Tuning an antibody against Csx3, side chain by side chain

The target is the cyanobacterial CRISPR-associated protein Csx3, or possibly one domain of it: MNSGWSVTTPEQFVEAVQEIEAQLVGSLPILINGRGPVWGYGMLLHAAHPSPAIATYDPRLGYVIVQTHDERFQLGKTIHLS

The starting binder is an antibody Fv, numbered sequentially along each chain: VH: QVQLQESGPGLVKPSETLSLTCTVSGGSGSISDDDWGWIRQPPGKGLEWIGSIYSSGSTDYNPSLKSRVTISVDTSKNQFSLKMNSMTAADTAVYYCAREAYTVAPGFIPFLLPYFDYWGQGTLVTVSS VL: QSALTQPPSVSGAPGQRVAISCTGSSANTGGYFVAHWYQQLPRTAPKLLIYGGSNRPSGVPDRFSGSQSGTSASLVITGLQPEDEADYFCQSYDSSTETLVFGTGTKVTVL

Predicted complex (target, then binder):
């Protein structure tokens, strides 16, 4: 984000996601990590929905599949980072 | 422009409870629409995150402090507060309140990153008998 | 909980370039380390200087820049000025402990 504004509102977060949107889609699963507002995770999931699968990080469980269009990946199962 | 001001006692006796309040002004909405944090800095030392309170009402605390810390919001006064029990000399520090903000970092894993975009000026709390 | 590693001090003459490193674990960011940076002038509160690795808030001079390489982030000050003499802290987020983590701090001295 190069606007000089803080990313504290949903509108500003949409802009931040748009700047990286090409990186959120592709032929491989998208892994999402970090801490932010629930609606921010929602916006990232929405932007990444064309990908084969999406997983979000849980510190106890690891990356949990929360969306999938690909039979290799099942909702609620985990993805290992190697 | 958002402004934050810490208030509370500058001196606390060992084993007693610290109670600090942060008054927020200059914003366009309710304090409950934003996320807030408390950070401390022992004299001459680095910064330590104490905890955060979110617009949902949920809280997160530093694992090393969580048994002694409570953060709360009073929306009618545009204030949020820190209570820390069982104070010791090691808790002597400047205490800051701050607004928590977020960005997304690019990379092979998109990463949501919290930070603090506005800080109060800080208040020194000394724990002494 | 672990602090992010920074050199204790760096120094430079006016007009020179200084760089401050901040090292964290790749687990904090899933293999790519990104940090925020704060400037703390003497006897003042920290002030946000860089967020998201390289973004400058309005009012921060362009002689301050942030970058990353592998598991390390860097703050660079070019054209060093006397008013840049301060403590600088990096900060990130450790997902495994769910903790906001600050760096150990770096004192910049202008010679």
């Amino acid at each position: 984000m190069n606007s000089g504004w803080s990313v504290t509102t949903p509108e500003q977060f949409v802009e931040a996601v748009q700047e990286i949107e090409a990186q959120l889609v592709g032929s491989l699963p998208i892994l999402i990590n970090g801490r932010g507002p629930v609606w921010g995770y929602g916006m990232l999931l929405h932007a990444a929905h064309p990908s084969p699968a999406i997983a979000t990080y849980d510190p106890r469980l690891g990356y949990v599949i929360v969306q999938t269009h690909d039979e290799r990946f099942q909702l609620g199962k985990t993805i290992h980072l190697s | 422009q958002v402004q934050l001001q810490e208030s509370g006692p500058g001196l606390v006796k060992p084993s007693e409870t610290l109670s600090l309040t942060c008054t927020v002004s200059g914003g366009s909405g309710s304090i409950s629409d934003d996320d807030w944090g408390w950070i401390r800095q022992p004299p001459g030392k680095g910064l330590e995150w104490i905890g955060s309170i979110y617009s949902s009402g949920s809280t997160d605390y530093n694992p090393s402090l969580k048994s002694r810390v409570t953060i709360s919001v009073d929306t009618s006064k545009n204030q949020f507060s820190l209570k820390m029990n069982s104070m010791t000399a090691a808790d002597t520090a400047v205490y800051y309140c701050a607004r928590e903000a977020y960005t997304v970092a690019p990379g092979f894993i998109p990463f949501l990153l919290p930070y603090f975009d506005y800080w109060g000026q800080g208040t020194l709390v000394t724990v002494s008998s | 909980q672990s602090a992010l590693t920074q050199p204790p001090s760096v120094s430079g003459a006016p007009g020179q370039r200084v760089a401050i490193s901040c090292t964290g674990s790749s687990a904090n960011t899933g293999g790519y380390f990104v940090a925020h940076w704060y400037q703390q002038l003497p006897r003042t509160a920290p002030k946000l200087l860089i967020y998201g690795g390289s973004n400058r808030p309005s009012g921060v001079p362009d002689r301050f820049s942030g970058s990353q390489s592998g598991t390390s982030a860097s703050l660079v000050i070019t054209g060093l000025q006397p008013e840049d003499e301060a403590d600088y802290f990096c900060q990130s987020y450790d997902s495994s402990t769910e903790t906001l983590v600050f760096g150990t701090g770096t004192k910049v001295t202008v010679l």

All structures and binding outcomes here are computed, not measured.

The long VH CDR-H3 loop initially lies between two target strands, with backbone hydrogen bonds to Val7 on one and Asn33 on the other, and covers hydrophobic target residues including Phe13, Ile20 and Leu44. Nearby, target Arg35 forms salt bridges with VH Asp60 and Glu100, while VL CDR-L3 reaches target Tyr57 and Pro59. Each candidate is built on the baseline, the best design so far, and compared with it.

Problem: Is the VH Ser52Tyr/VL Tyr93Ile/VL Ser95Thr candidate a weaker or stronger predicted partner for the target?

Solution: Weaker, it appears. In the baseline, VH Ser52 grazes target Arg35, VL Tyr93 rests against target Gly34 and Arg35, and VL Ser95 hydrogen-bonds to target Asn33. The candidate has no reliable pose. Reshaping this corner may spoil the fit, but no single substitution can be blamed. The baseline stays.

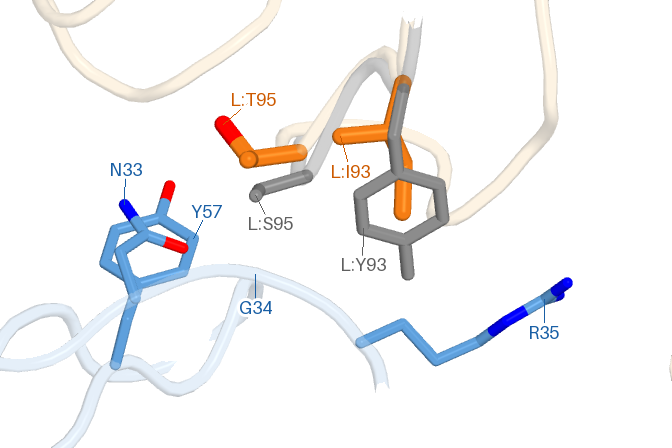
VL Ser95Thr/Tyr93Ile laid onto the earlier pose near target Asn33, Gly34, Arg35 and Tyr57, with old side chains gray, new ones orange and target residues blue. Here and below, any dashes link polar atoms that lie close in one sampled model; the description keeps to bonds found in a majority of the models.

Problem: What is the predicted impact of VH Ile109Phe/VL Tyr93Gln on binding strength?

Solution: It decreases. VH Ile109, in CDR-H3, normally lies against target Leu31 and Ile32, where a rigid ring might fit less well. Glutamine meanwhile removes the aromatic surface at VL 93. With no dependable pose, these remain guesses, and both substitutions are dropped.

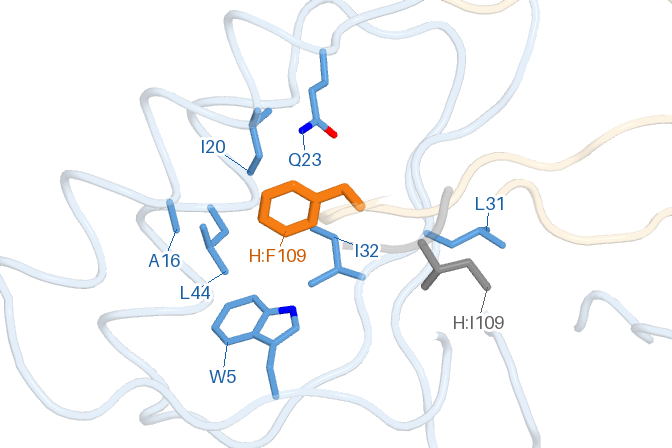
VH Ile109Phe among target residues including Ile20, Leu31 and Ile32.

Problem: What's the computed binding outcome of VH Pro110Ile?

Solution: A large improvement. The CDR-H3 proline touches target Leu24 and Ile30 and makes a backbone hydrogen bond with target Asn33. Isoleucine keeps the Leu24 and Asn33 contacts and adds a backbone bond with target Leu31. Proline has no amide hydrogen to donate, so replacing it probably lets the loop pair more fully with the target strand. Elsewhere, VL Asn28 picks up target Tyr57 and Tyr63. This becomes the baseline.

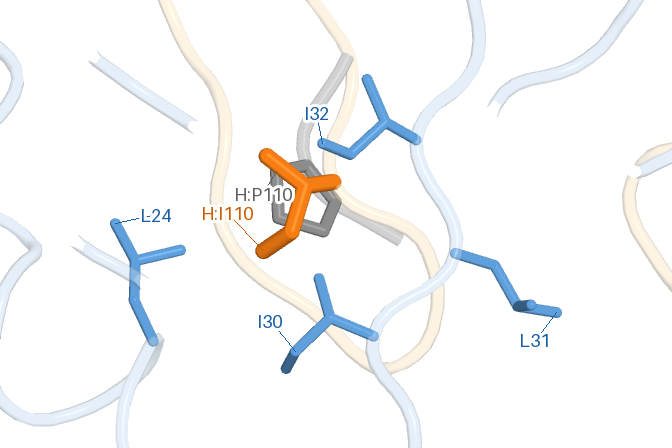
VH Pro110Ile beside target Leu24, Ile30, Leu31 and Ile32.

Problem: How does VH Asp34Arg look for predicted binding?

Solution: Unremarkable, with binding about the same. The CDR-H1 aspartate only brushes target Thr8, whereas the longer arginine hydrogen-bonds to it. A bond at the rim may earn little because water offers the same partnership. The baseline stands.

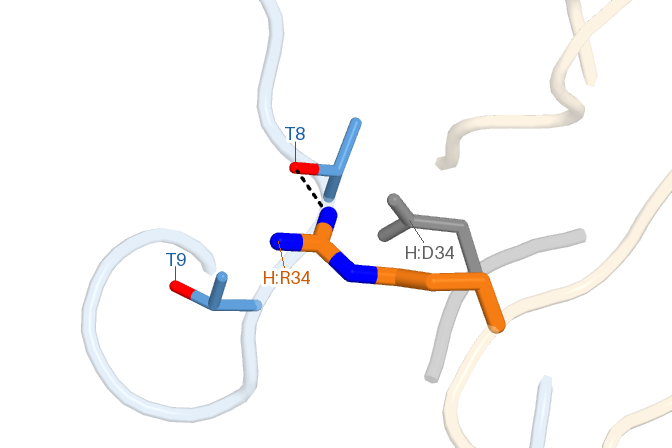
VH Asp34Arg near target Thr8 and Thr9.

Problem: Is VL Tyr93Asp predicted to enhance affinity, reduce it or leave it alone?

Solution: It is strongly affinity-reducing, and the model no longer settles on a pose. An acid near target Arg35 sounds attractive, but aspartate gives up the broad ring that covers target Gly34 and Arg35. This lone substitution suggests that the position needs packing more than an opposite charge. Tyrosine stays.

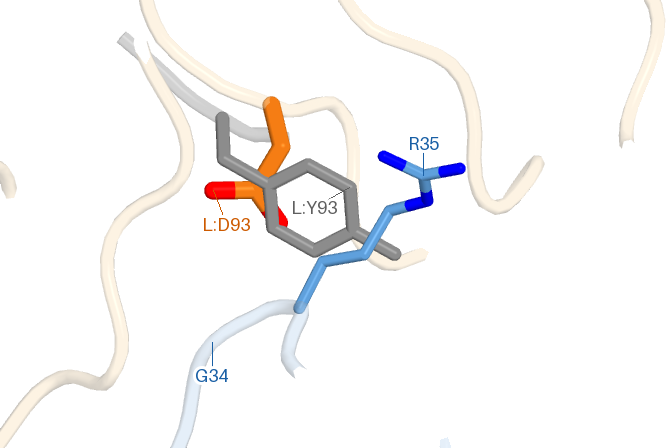
VL Tyr93Asp beside target Gly34 and Arg35.

Problem: Does VH Phe111Tyr/VL Asn28Val make a weaker or stronger partner in the model?

Solution: Weaker, it appears. VH residue 111 leans on target Asn33 with either ring. In CDR-L1, however, VL Asn28 hydrogen-bonds to target Tyr57 and, through backbone, Tyr63, while valine holds no lasting contact. Losing that polar link is a plausible cost, though the added hydroxyl at VH 111 could also matter. Neither substitution is kept.

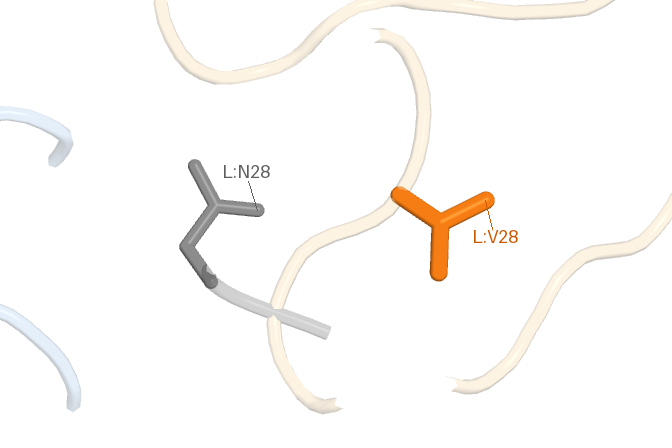
VL Asn28Val, with the old binder laid onto the new pose and no target residue close enough to draw.

Problem: What does VH Asp60Glu do to computed binding strength?

Solution: It is essentially unaffected. The CDR-H2 aspartate forms a salt bridge with target Arg35, and glutamate, one carbon longer, fails to maintain it. That bridge apparently contributes little here. The baseline keeps aspartate.

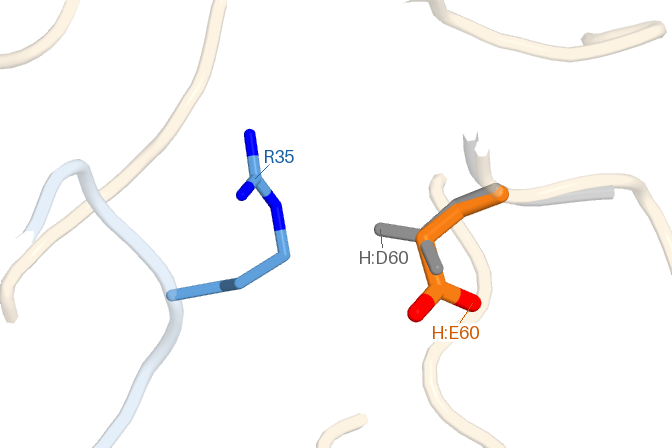
VH Asp60Glu near target Arg35.

Problem: What's the predicted binding outcome of VL Ser96His?

Solution: No meaningful shift. Serine and histidine both just skim target Tyr57 and Pro59 from CDR-L3, so the larger side chain seems to find nothing more to hold. Serine remains.

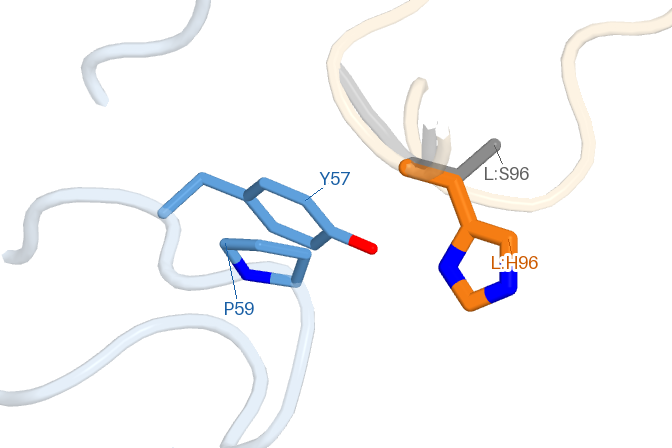
VL Ser96His near target Tyr57 and Pro59.

Problem: How does VH Tyr102Lys/VH Pro106Gln/VL Tyr93Gln look for modelled binding?

Solution: Very poor; binding deteriorates sharply, leaving no trustworthy pose. In the baseline, VH Tyr102 pairs with the backbone of target Val7 and covers target Gly36 and Pro37, while VH Pro106 sits against target Ile20 and Gln23. Both become flexible and polar, and the VL Tyr93 ring goes too. Lost packing is a likely cause, though the shares cannot be separated. The candidate is discarded.

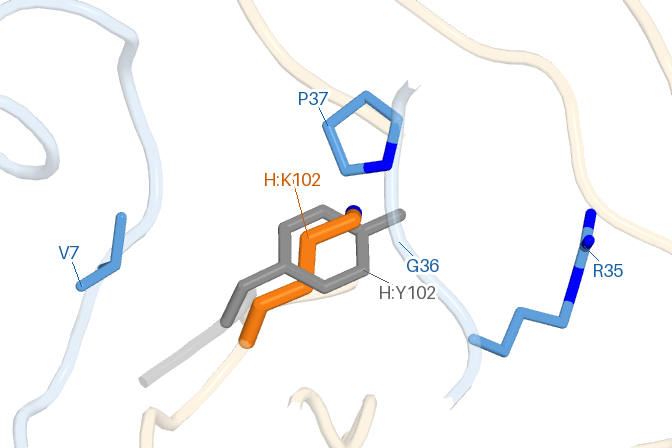
VH Tyr102Lys beside target Val7, Arg35, Gly36 and Pro37.

Problem: For predicted affinity, is VL Tyr51Phe enhancing, reducing or neutral?

Solution: Neutral. In the current baseline, this framework tyrosine hydrogen-bonds to the backbone of target Gly4 and touches target Trp5. Phenylalanine, lacking the hydroxyl, holds neither contact, while VH Ile110 gains one with target Ile30. The lost contacts may be minor or compensated. The baseline is unchanged.

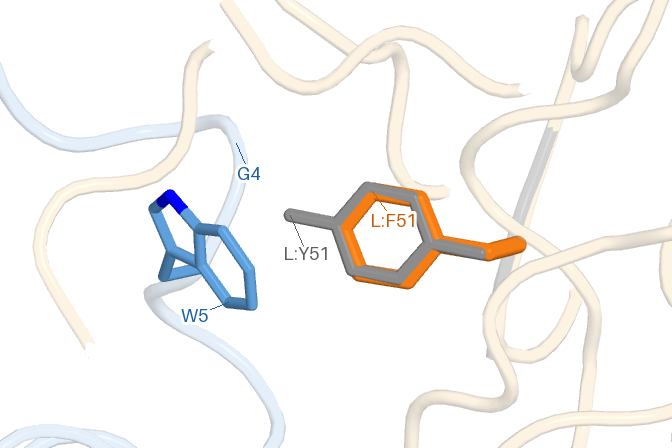
VL Tyr51Phe near target Gly4 and Trp5.

Problem: Is VL Asn28Phe/Glu98Ile expected to be a weaker or stronger partner?

Solution: Weaker, it appears. Isoleucine at VL 98 touches target Pro59 just as glutamate does, but phenylalanine at VL 28 loses the links to target Tyr57 and Tyr63. This echoes the valine candidate and hints that a small polar amide suits the spot, although neither candidate changes it alone. Both substitutions are set aside.

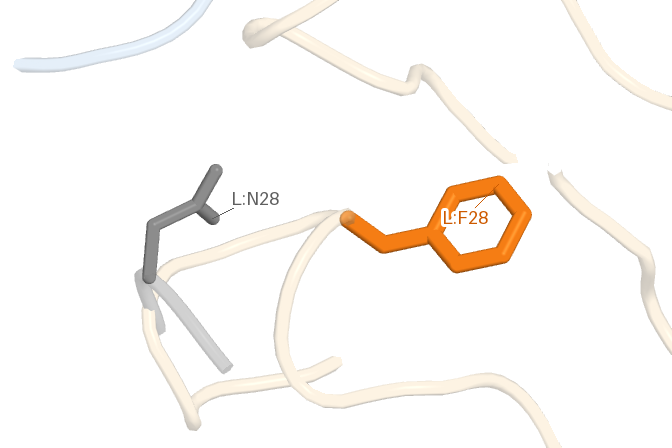
VL Asn28Phe, shown with the old binder laid onto the new pose, where no target residue is near enough to draw.

Problem: What is the modelled impact of VH Thr103Phe on binding strength?

Solution: It increases. Threonine at this CDR-H3 position has no stable target contact, whereas phenylalanine settles against target Gly4 and Trp5. The pose shifts: VH Val104 leaves target Ile20 and Leu44 to pack against Trp5 and pair with its backbone, and VH Pro106 moves from Ile20 to Gly4. The ring probably helps secure the target's N-terminal stretch along the loop. This is the new baseline.

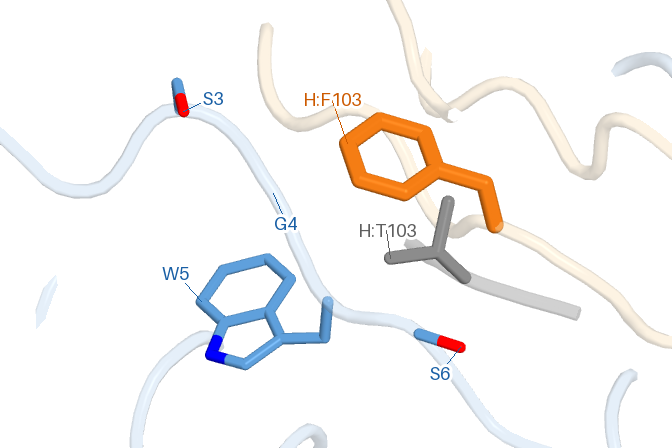
VH Thr103Phe beside target Ser3, Gly4, Trp5 and Ser6.

Problem: What's the computed binding outcome of VH Asp34Gln/Tyr102Leu?

Solution: An improvement. VH Gln34 makes no lasting contact, giving up the aspartate's slight touch on target Thr8. VH Leu102 keeps the backbone bond with target Val7, but packs against target Val7 and Phe13 instead of Arg35, Gly36 and Pro37. A compact hydrophobic side chain plausibly suits those greasy neighbours, though removing the charge at VH 34 may contribute. Both substitutions join the baseline.

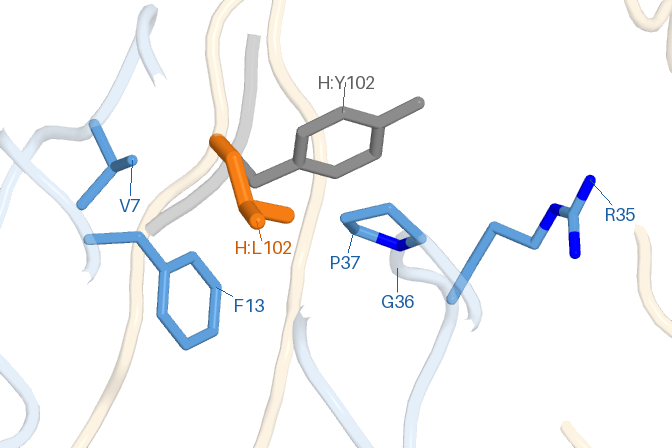
VH Tyr102Leu among target Val7, Phe13, Arg35, Gly36 and Pro37.

Problem: How does VL Glu98Met look for predicted binding?

Solution: Unremarkable, with binding much as before. Methionine meets target Pro59 as glutamate does, suggesting that this contact needs no charge. Some CDR-H3 packing against target Val7 and Phe13 fades without evident cost. Glutamate is retained.

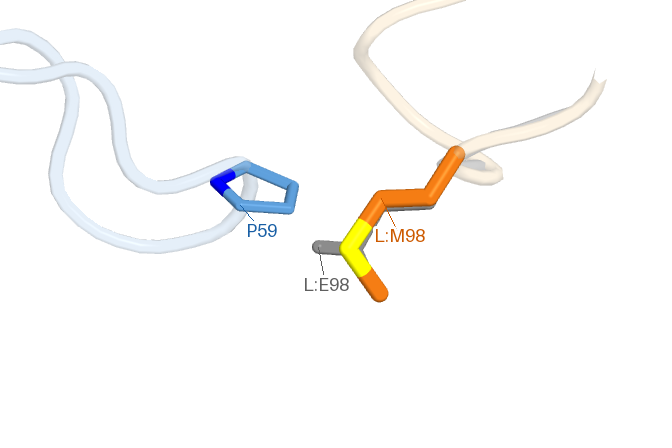
VL Glu98Met next to target Pro59.

Problem: Would the model class VH Tyr54Gly/VL Ser95Arg/VL Leu100Arg as affinity-enhancing, affinity-reducing or neutral?

Solution: Affinity-enhancing. VL Arg95 preserves the serine's hydrogen bond to target Asn33 and its packing on target Tyr57, then reaches further to touch target Gly34 and bond to the Tyr57 backbone. The other changes look unhelpful: glycine at VH 54 gives up packing on target Arg35, and VL Arg100 puts a like charge near that residue, where leucine had no steady contact. The reach of Arg95 is a tempting explanation, but only the combination is tested. All three are carried forward.

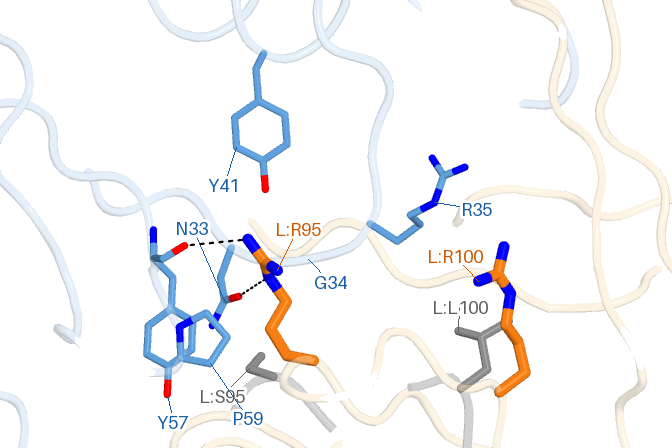
VL Ser95Arg/Leu100Arg near target Asn33, Gly34, Arg35, Tyr41, Tyr57 and Pro59.

Problem: Is VL Glu98Asp a weaker or stronger predicted partner for the target?

Solution: Apparently neither. Glutamate now only grazes target Arg35, as does the shorter aspartate. Neither forms a salt bridge, so the change in length probably has little to act on. The baseline holds.

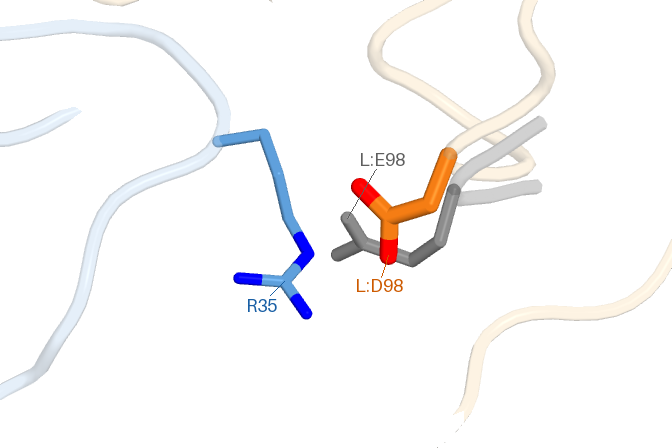
VL Glu98Asp near target Arg35.

The best design overall carries VH Asp34Gln/Tyr54Gly/Tyr102Leu/Thr103Phe/Pro110Ile and VL Ser95Arg/Leu100Arg. It is predicted to bind far better than the starting antibody, with a confidently modelled interface.

Its sequence is: VH: QVQLQESGPGLVKPSETLSLTCTVSGGSGSISDQDWGWIRQPPGKGLEWIGSIGSSGSTDYNPSLKSRVTISVDTSKNQFSLKMNSMTAADTAVYYCAREALFVAPGFIIFLLPYFDYWGQGTLVTVSS VL: QSALTQPPSVSGAPGQRVAISCTGSSANTGGYFVAHWYQQLPRTAPKLLIYGGSNRPSGVPDRFSGSQSGTSASLVITGLQPEDEADYFCQSYDRSTETRVFGTGTKVTVL

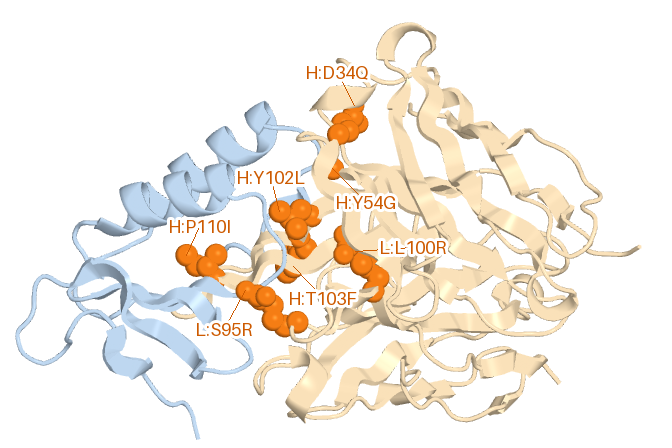
The whole final complex, with the target pale blue, the binder pale orange and side chains that differ from the start as orange spheres.

For this target, the predictions favor a hydrophobic CDR-H3 that pairs backbone to backbone with two exposed strands. On one side, VH Leu102 and Val104 pair with target Val7 and Trp5. On the other, VH Phe108, Ile110 and Leu112 pair with target Leu31, Asn33 and Arg35. The best-supported choices are isoleucine at VH 110, offering a free backbone amide and hydrophobic bulk for target Ile30 and Leu44, and an aromatic ring at VH 103 against the target's N-terminus. VH Leu112 covers target Tyr41 and Leu44 alongside them.

The predictions also favor keeping VL Tyr93 over target Gly34 and Arg35. Leucine at VH 102, facing target Phe13, and a long hydrogen-bond donor at VL 95, reaching target Asn33 and Tyr57, look suitable but are supported only in combinations.

The things to avoid are proline at VH 110 and loss of the VL 93 ring. More tentatively, so are hydrophobic replacements for VL Asn28, although it makes no steady contact in the final model. The swaps tried singly at the rim, at VH 34 and 60 and VL 51, 96 and 98, barely move predicted binding, even when a hydrogen bond or salt bridge comes or goes.